# Reshaping a minibinder against a Glycomyces anti-anti-sigma factor

Let's begin with the surface the binder covers. It belongs to an anti-anti-sigma factor from Glycomyces, and it is built from helices and neighboring loops, with exposed hydrophobic side chains lying among acidic and basic ones. Our binder is a small helical protein of 63 residues.

Here is the target sequence: MTAEPAVDTWPLRIEECECHAGGIAIFGEIDLNGHAQWEHALRLSIGITRETHVHLAGLRFIDVRGVAMLVNIADELSGGKRVVVHDAPPGLHRVMEVLWSDSGAAIEIEGRQ

And here is the starting binder: MTEEEFKKLLKRLADPKSEYSKAPYKRLKKKFSDEEIREFFRDLSEIVFNRDEEKLKEILKLL

Predicted complex (target, then binder):
């Protein structure tokens, strides 16, 4: 029951980051199986801090619905709150550019590729 | 169809808020396995990148 592999084998793992209060670090893939966990983590983080830092260096894949969840949650923000996405994969950049290029959501996307 | 209509359809298919209305996602869950639905959402990324209206039409037939 406690036999966890040495490599990250969970489909999706979300941890609090050590660099920013309330920030999260994402590992694995965000797809159908991970959508609820993804949404929950984002909603908790936005309730803690003015800037929600999301570290995606460990994210291997995010589907279109996962990106939609991020945008919708950021669009609900007010009072100067925003989301800062670090190390966004190219797929997230492209989906944002194609579908939400004129979005007023409070998202800042940093990093490349 | 126009580019705006194409984008609206894709956003509607992806929109998590649609799960409490007559959303395509809820309909997919009734007909398809979790793995098939997972692949559906992965395919939407390709449709976005390539503006693949024919593939979108095929997906809409599943709904």
């Amino acid at each position: 029951m406690t036999a966890e592999p040495a490599v990250d084998t969970w489909p999706l793992r979300i941890e609090e980051c050590e660099c920013h209060a309330g920030g999260i670090a994402i590992f694995g893939e965000i797809d159908l199986n991970g959508h609820a966990q993804w949404e929950h983590a984002l909603r908790l983080s936005i309730g803690i801090t003015r800037e929600t830092h999301v570290h995606l260096a460990g994210l291997r894949f995010i589907d279109v619905r996962g990106v939609a969840m991020l945008v919708n949650i950021a669009d609900e923000l007010s009072g100067g709150k925003r989301v800062v996405v670090h190390d966004a994969p190219p797929g997230l950049h492209r989906v944002m550019e194609v579908l939400w290029s004129d979005s007023g959501a409070a998202i800042e996307i940093e990093g490349r590729q | 169809m126009t580019e705006e209509e194409f984008k609206k359809l894709l956003k509607r298919l992806a929109d998590p808020k649609s799960e409490y209305s007559k959303a395509p996602y809820k309909r997919l869950k009734k007909k398809f396995s979790d793995e098939e639905i997972r692949e559906f959402f992965r395919d939407l990324s390709e449709i976005v990148f390539n503006r693949d209206e024919e593939k979108l039409k095929e997906i809409l037939k599943l709904l």

On the target, Leu32, Phe61, Val64, Val98, Leu99 and Trp100 offer nonpolar surface. Glu29, Asp31 and Asp63 bring negative charge, and Arg65 and Arg94 bring positive charge. The binder meets them with its three helices and the loop after the first.

Every structure here, and every rise, fall or tie, is a computed estimate rather than a measurement. In each round, a script makes one or two substitutions in the parent sequence, meaning the best binder so far, and we compare the result with that parent.

## Round 1: Ala14Ser

We start with Ala14Ser, in the binder's first helix, and it ranks lower than the parent. The alanine rests against the target's Val64, while its backbone hydrogen-bonds to the target's Arg65. With serine, the model cannot place the binder with confidence, so we have no new contacts to read. A hydroxyl may be unwelcome against the nonpolar valine. We keep alanine.

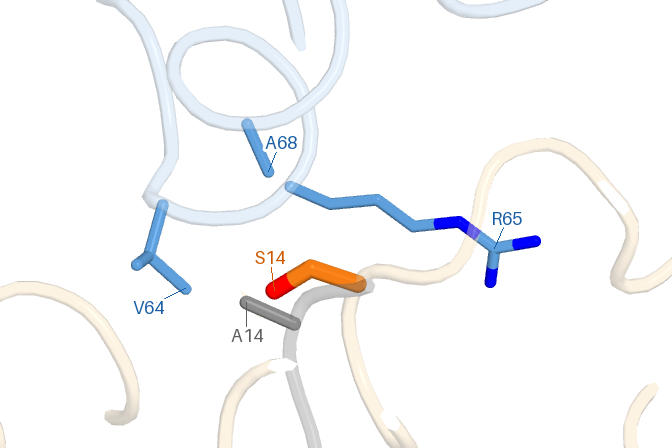
Ala14Ser beside target Val64, Arg65 and Ala68, with the old side chain in gray, the new one in orange and the target's residues in blue. Each close-up shows one of several predicted models, with close polar atoms joined by dashes; a bond that most other predictions lack is treated as absent in the text.

## Round 2: Phe49Ile

Phe49Ile, in the third helix, gives a predicted gain. The phenylalanine lies against the target's Arg94. Isoleucine keeps that contact, and its backbone now accepts a hydrogen bond from the arginine. Perhaps the smaller side chain lets the arginine approach the main chain. This variant becomes the parent sequence.

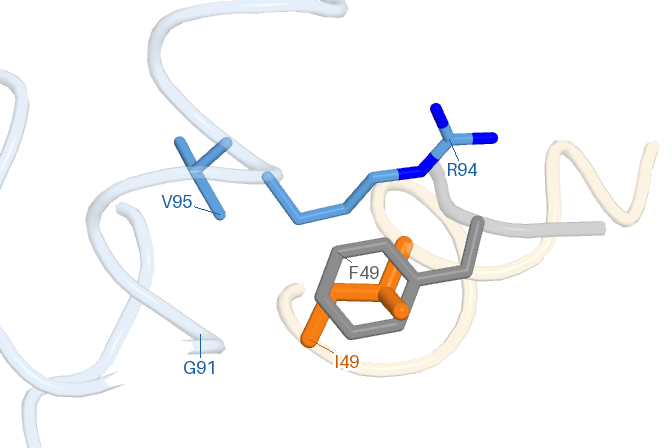
Phe49Ile with target Gly91, Arg94 and Val95.

## Round 3: Leu10Ile and Ile37Val

Leu10Ile in the first helix and Ile37Val in the third are together superior by the score. Each keeps its partner on the target: Leu99 for position 10, and Leu32 for position 37. The binder's Ser45 also comes to lie against the target's Phe61. These modest changes in hydrophobic shape may settle the helices differently, but we cannot apportion the credit. Both go forward.

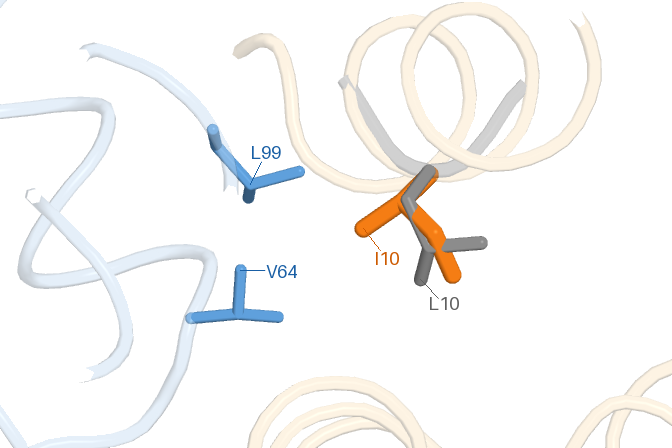
Leu10Ile with target Val64 and Leu99.

## Round 4: Pro16Phe

In the loop after the first helix, Pro16Phe is predicted to be damaging. Proline sits against the target's Ala68 and Met69. Phenylalanine keeps Met69 and reaches the target's Glu39 and Asn72, but leaves Ala68, and the binder's Ser45 comes away from target Phe61. Proline restricts the backbone, so the loop may need that stiffness more than extra reach. Proline stays.

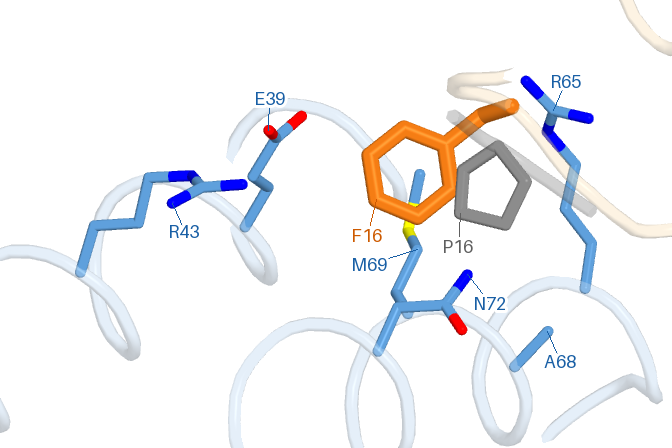
Pro16Phe among target Glu39, Arg65, Ala68, Met69 and Asn72.

## Round 5: Leu44Ile

Leu44Ile, in the third helix, is predicted to be tolerated, with no real change in rank. Either isomer presses against the target's Val64, so moving the branch point seems to matter little. A new contact between binder Asp15 and target Ala68 brings no evident benefit, and the parent keeps its leucine.

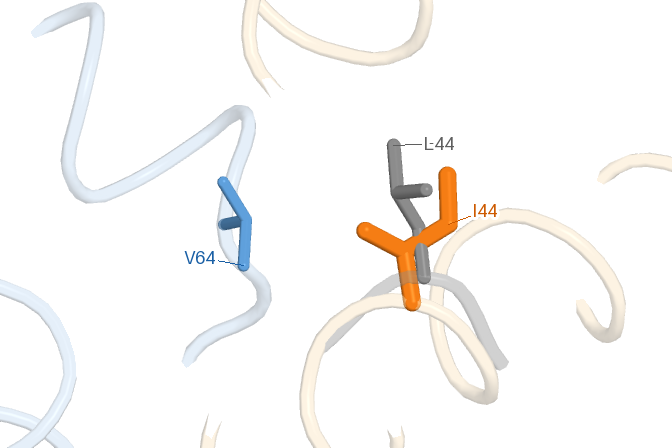
Leu44Ile next to target Val64.

## Round 6: Phe41Tyr and Leu44Tyr

Now the third helix takes Phe41Tyr and Leu44Tyr, and the binder is far less likely to bind, by the model. In the parent, Phe41 lies against the target's Asp63 and Arg65, and Leu44 against its Val64. The variant has no reliable bound arrangement. Crowding is plausible, since both side chains grow, but this round alone cannot say which is responsible. We discard the pair.

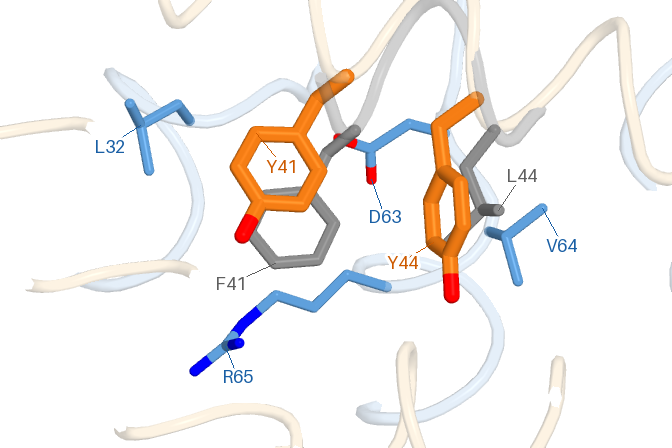
Phe41Tyr and Leu44Tyr with target Leu32, Asp63, Val64 and Arg65.

## Round 7: Lys11Ser and Asp34Phe

Lys11Ser in the first helix, with Asp34Phe in the third, brings a predicted loss. Notice that the lysine does two jobs: it lies along the target's Leu99 and Trp100, and it donates a hydrogen bond to the Leu99 backbone. The short serine makes no lasting contact. Phenylalanine settles against the target's Leu32 and Asn33, where aspartate only grazes Leu32. Losing the lysine may outweigh that extra packing, though the effects are not separated. Neither is kept.

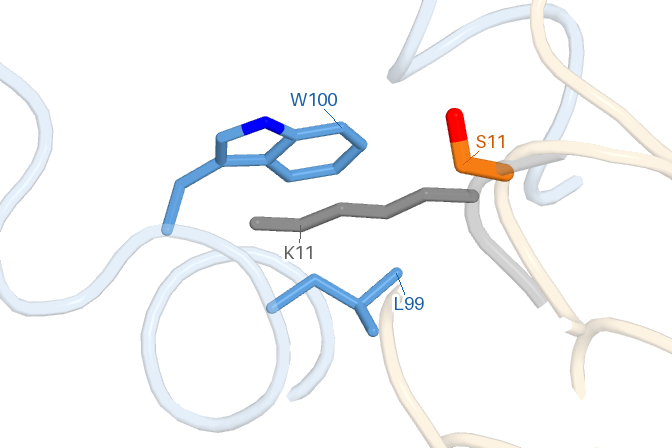
Lys11Ser near target Leu99 and Trp100.

## Round 8: Phe41Tyr

On its own, Phe41Tyr ranks higher and gives us a new parent sequence. The ring still lies against the target's Asp63 and Arg65, while the binder's Ser45 loses its packing against target Phe61 and Asp63. A hydroxyl may suit these charged neighbors, but no new hydrogen bond appears, and the contacts do not explain the gain. We can now infer that the large loss in round 6 comes from Leu44Tyr, alone or through crowding with Tyr41.

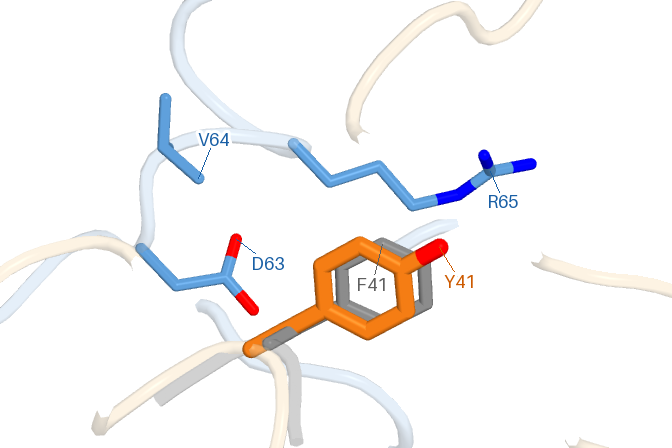
Phe41Tyr with target Asp63, Val64 and Arg65.

## Round 9: Lys11Glu and Tyr25Lys

Lys11Glu, paired with Tyr25Lys in the second helix, is far inferior by the score. Glutamate cannot donate the lysine's hydrogen bond, and it only brushes the target's Leu99 and Trp100. Meanwhile, the tyrosine's packing against target Leu32 and Arg65 disappears, and the lysine replacing it finds no stable partner, possibly because the arginine repels it. With both sites weakened at once, we cannot divide the blame. The parent stands.

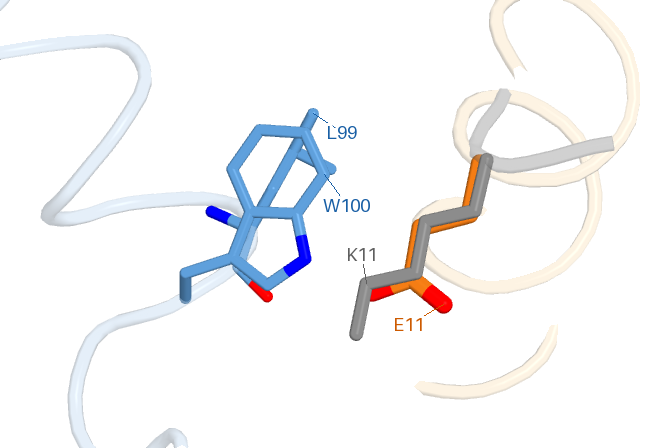
Lys11Glu near target Leu99 and Trp100.

## Round 10: Lys11Arg

Lys11Arg ranks level with the parent. Arginine preserves the hydrogen bond to the target's Leu99 backbone and the contact with its Trp100, although packing against Leu99 drops away. This suggests that a long side chain ending in a hydrogen-bond donor serves the position. With nothing gained, lysine remains.

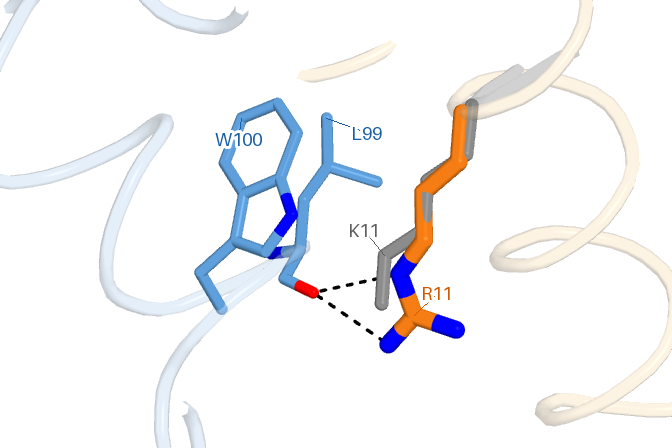
Lys11Arg with target Leu99 and Trp100.

## Round 11: Ser45Thr

Ser45Thr, in the third helix, is predicted to be advantageous. Serine hydrogen-bonds to the backbone of the target's Val64. Threonine keeps that bond and also packs against the target's Phe61 and Asp63. The likely lesson is that an added methyl group can fill a small space while the hydroxyl goes on doing its job. Threonine joins the parent sequence.

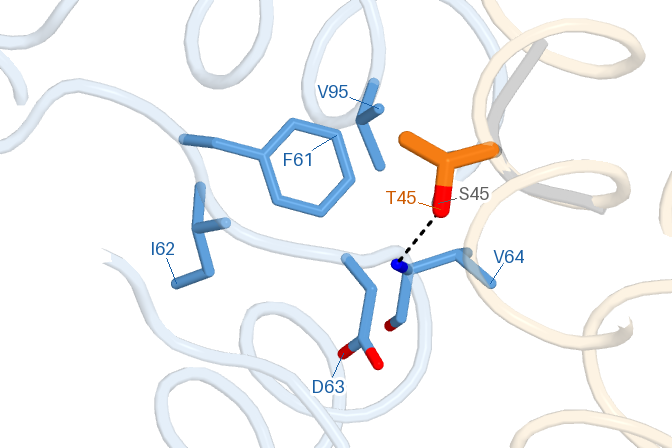
Ser45Thr with target Phe61, Ile62, Asp63, Val64 and Val95.

## Round 12: Lys11Arg

Lys11Arg returns, now alongside Thr45, and its predicted effect is neutral. Once again arginine holds the hydrogen bond to the target's Leu99 backbone and leans on its Trp100, while giving up the packing on Leu99. The two basic residues look interchangeable in both backgrounds, and we stay with lysine.

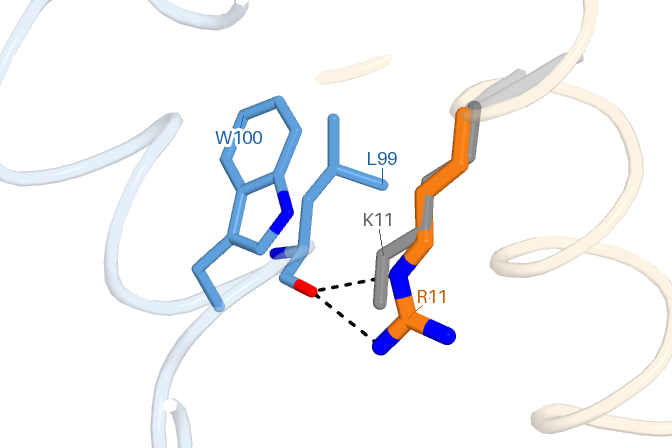
Lys11Arg beside target Leu99 and Trp100.

## Round 13: Arg38Leu and Val48Tyr

Arg38Leu and Val48Tyr, both in the third helix, produce a large predicted loss. In the parent, Arg38 forms a salt bridge with the target's Asp31 and packs against it and Leu32. Val48 nestles among the target's Val95, Val98 and Leu99. The model finds no convincing placement for the variant. Leucine cannot form the salt bridge, and tyrosine may overfill the hydrophobic patch, so either could be the cause. Both are dropped.

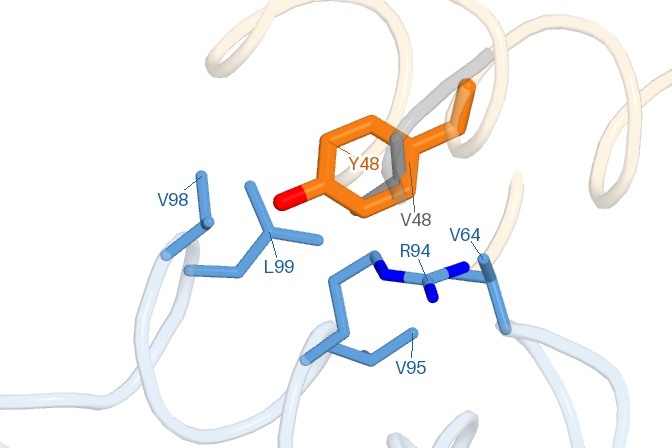
Val48Tyr with target Val64, Arg94, Val95, Val98 and Leu99.

## Round 14: Phe6Ser

With Phe6Ser, in the first helix, the binder is less likely to bind, by the model. The phenylalanine only skims the target's Val98, and serine has no persistent contact. Elsewhere, contacts actually appear: binder Arg42, Thr45 and Ile49 pack against target Asp31, Val64 and Gly91, respectively. So the interface does not readily explain the loss. The ring may help hold the binder's own helices together, and we retain it.

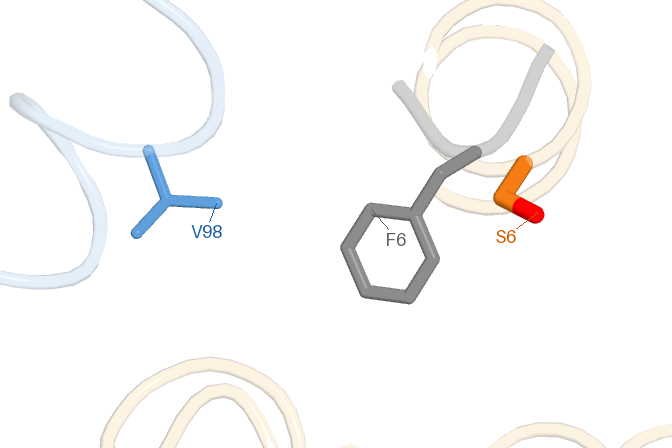
Phe6Ser near target Val98.

## Round 15: Tyr25Phe and Asp34His

Tyr25Phe with Asp34His is neither superior nor inferior by the score. Phenylalanine lies against the target's Leu32 and Arg65 just as tyrosine does, suggesting that the ring matters more than its hydroxyl. Histidine firms up the aspartate's faint contact with Leu32 and hydrogen-bonds to the target's Asn33. The pair still earns no advantage, so the parent is unchanged.

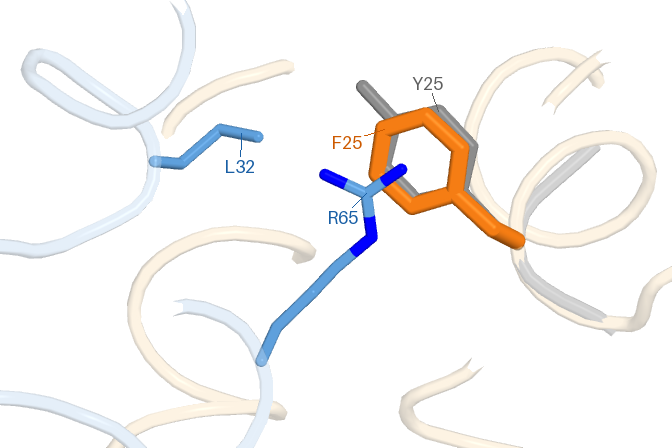
Tyr25Phe with target Leu32 and Arg65.

## Round 16: Tyr25Phe and Arg51Glu

Tyr25Phe now comes with Arg51Glu, in the loop after the third helix, and the combination is predicted to make little difference. Phenylalanine again keeps target Leu32 and Arg65 as partners. The binder's Arg51 sits close to the like-charged Arg94 of the target, and glutamate turns that encounter into a salt bridge while still touching target Val98. Why no gain? Perhaps water weakens charge interactions at this spot. We carry neither forward.

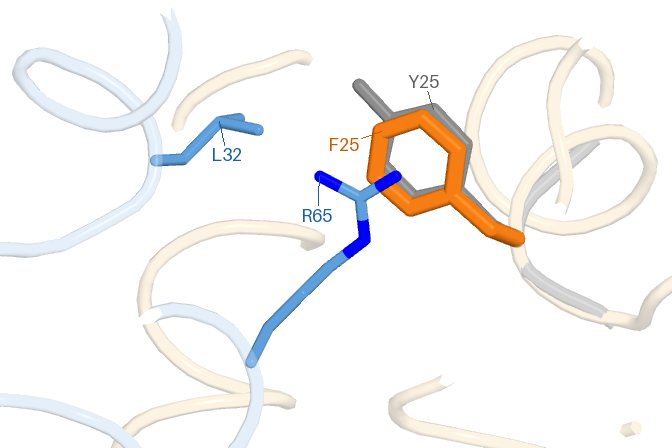
Tyr25Phe beside target Leu32 and Arg65.

## Round 17: Asp34His

Asp34His alone ranks about the same as the parent. Where aspartate hardly reaches the target's Leu32, histidine packs against it and again hydrogen-bonds to target Asn33. The new bond may simply replace one with water. Because this substitution is neutral by itself, round 15 suggests that Tyr25Phe is close to neutral too. Aspartate stays.

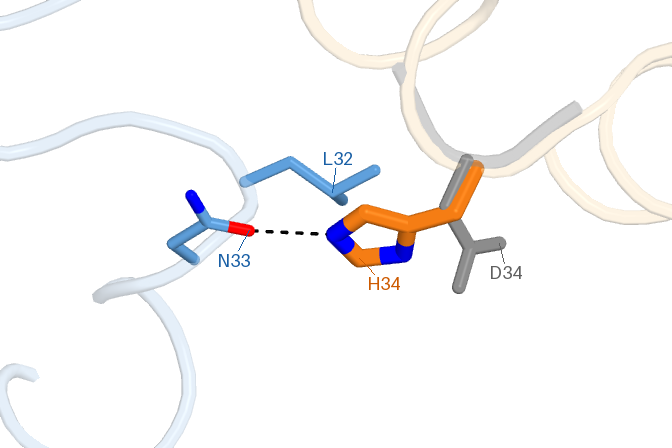
Asp34His with target Leu32 and Asn33.

## Round 18: Lys11Phe and Arg42Ser

The combination of Lys11Phe and Arg42Ser ranks lower. Phenylalanine still covers the target's Leu99 and Trp100 but cannot make the backbone hydrogen bond. In the third helix, serine gives up the arginine's salt bridges to target Glu29 and Asp31 and scarcely reaches target Phe61.

Contacts around the binder's first loop also shift. Its Ala14 backbone and Asp15 gain hydrogen bonds to target Arg65 and Asn72, respectively, and its Pro16 trades target Ala68 and Asn72 for Arg65. The polar interactions lost at either substituted position could account for the drop, and we keep the parent.

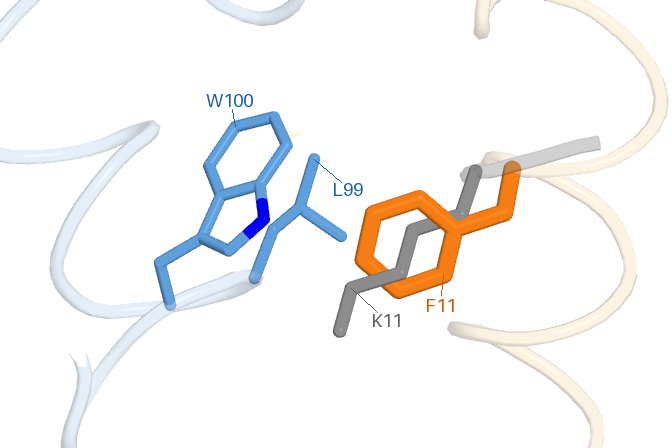
Lys11Phe with target Leu99 and Trp100.

## Round 19: Asp15Asn

Asp15Asn, in the binder's first loop, yields neither a predicted gain nor a loss. The aspartate's backbone hydrogen-bonds to the target's Arg65, whereas asparagine makes only glancing contact with it. Neither that bond nor the negative charge appears essential, and the substitution is not adopted.

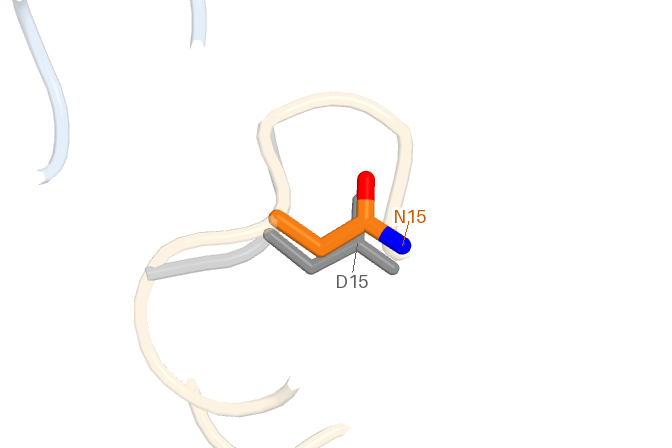
Asp15Asn, with no target residue close enough to be drawn.

## What this target asks of a binder

The best design is the parent sequence from round 11, carrying Leu10Ile, Ile37Val, Phe41Tyr, Ser45Thr and Phe49Ile. It ranks far higher than the starting binder, and its interface is predicted with confidence.

Here is its sequence: MTEEEFKKLIKRLADPKSEYSKAPYKRLKKKFSDEEVREFYRDLTEIVINRDEEKLKEILKLL

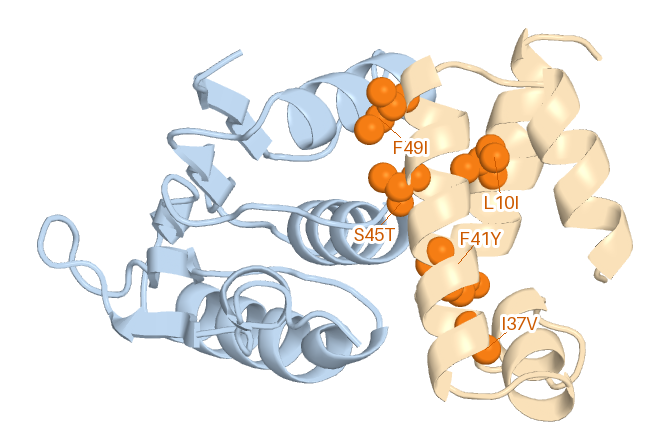
The whole final complex, with the target in pale blue, the binder in pale orange and the side chains that differ from the start as orange spheres.

The predictions favor compact hydrophobic side chains against the target's nonpolar surface. Binder Ala14 and Leu44 meet target Val64, with isoleucine also acceptable at 44. Binder Ile10 and Val48 meet the patch around target Leu99, and Val37 meets target Leu32. At binder position 49, isoleucine is preferred to phenylalanine beside target Arg94.

Around the target's Arg65, the model favors rings: tyrosine at binder position 41, and tyrosine or phenylalanine at 25. It also favors hydrogen bonds to the target's backbone, from threonine at 45 to Val64 and from lysine or arginine at 11 to Leu99. Binder Arg38 and Arg42 complement the acidic patch of target Glu29 and Asp31, and look worth keeping, although each is replaced only as part of a pair.

As for what to avoid, the predictions disfavor serine at binder positions 6 and 14, and phenylalanine in place of Pro16. Tyrosine at 44 or 48 appears only in pairs that fare very poorly, so treat bulk there with caution. Extra polar contacts from positions 34 and 51 bring no predicted benefit. What the model rewards on this surface is small adjustments of shape that leave the main contacts in place.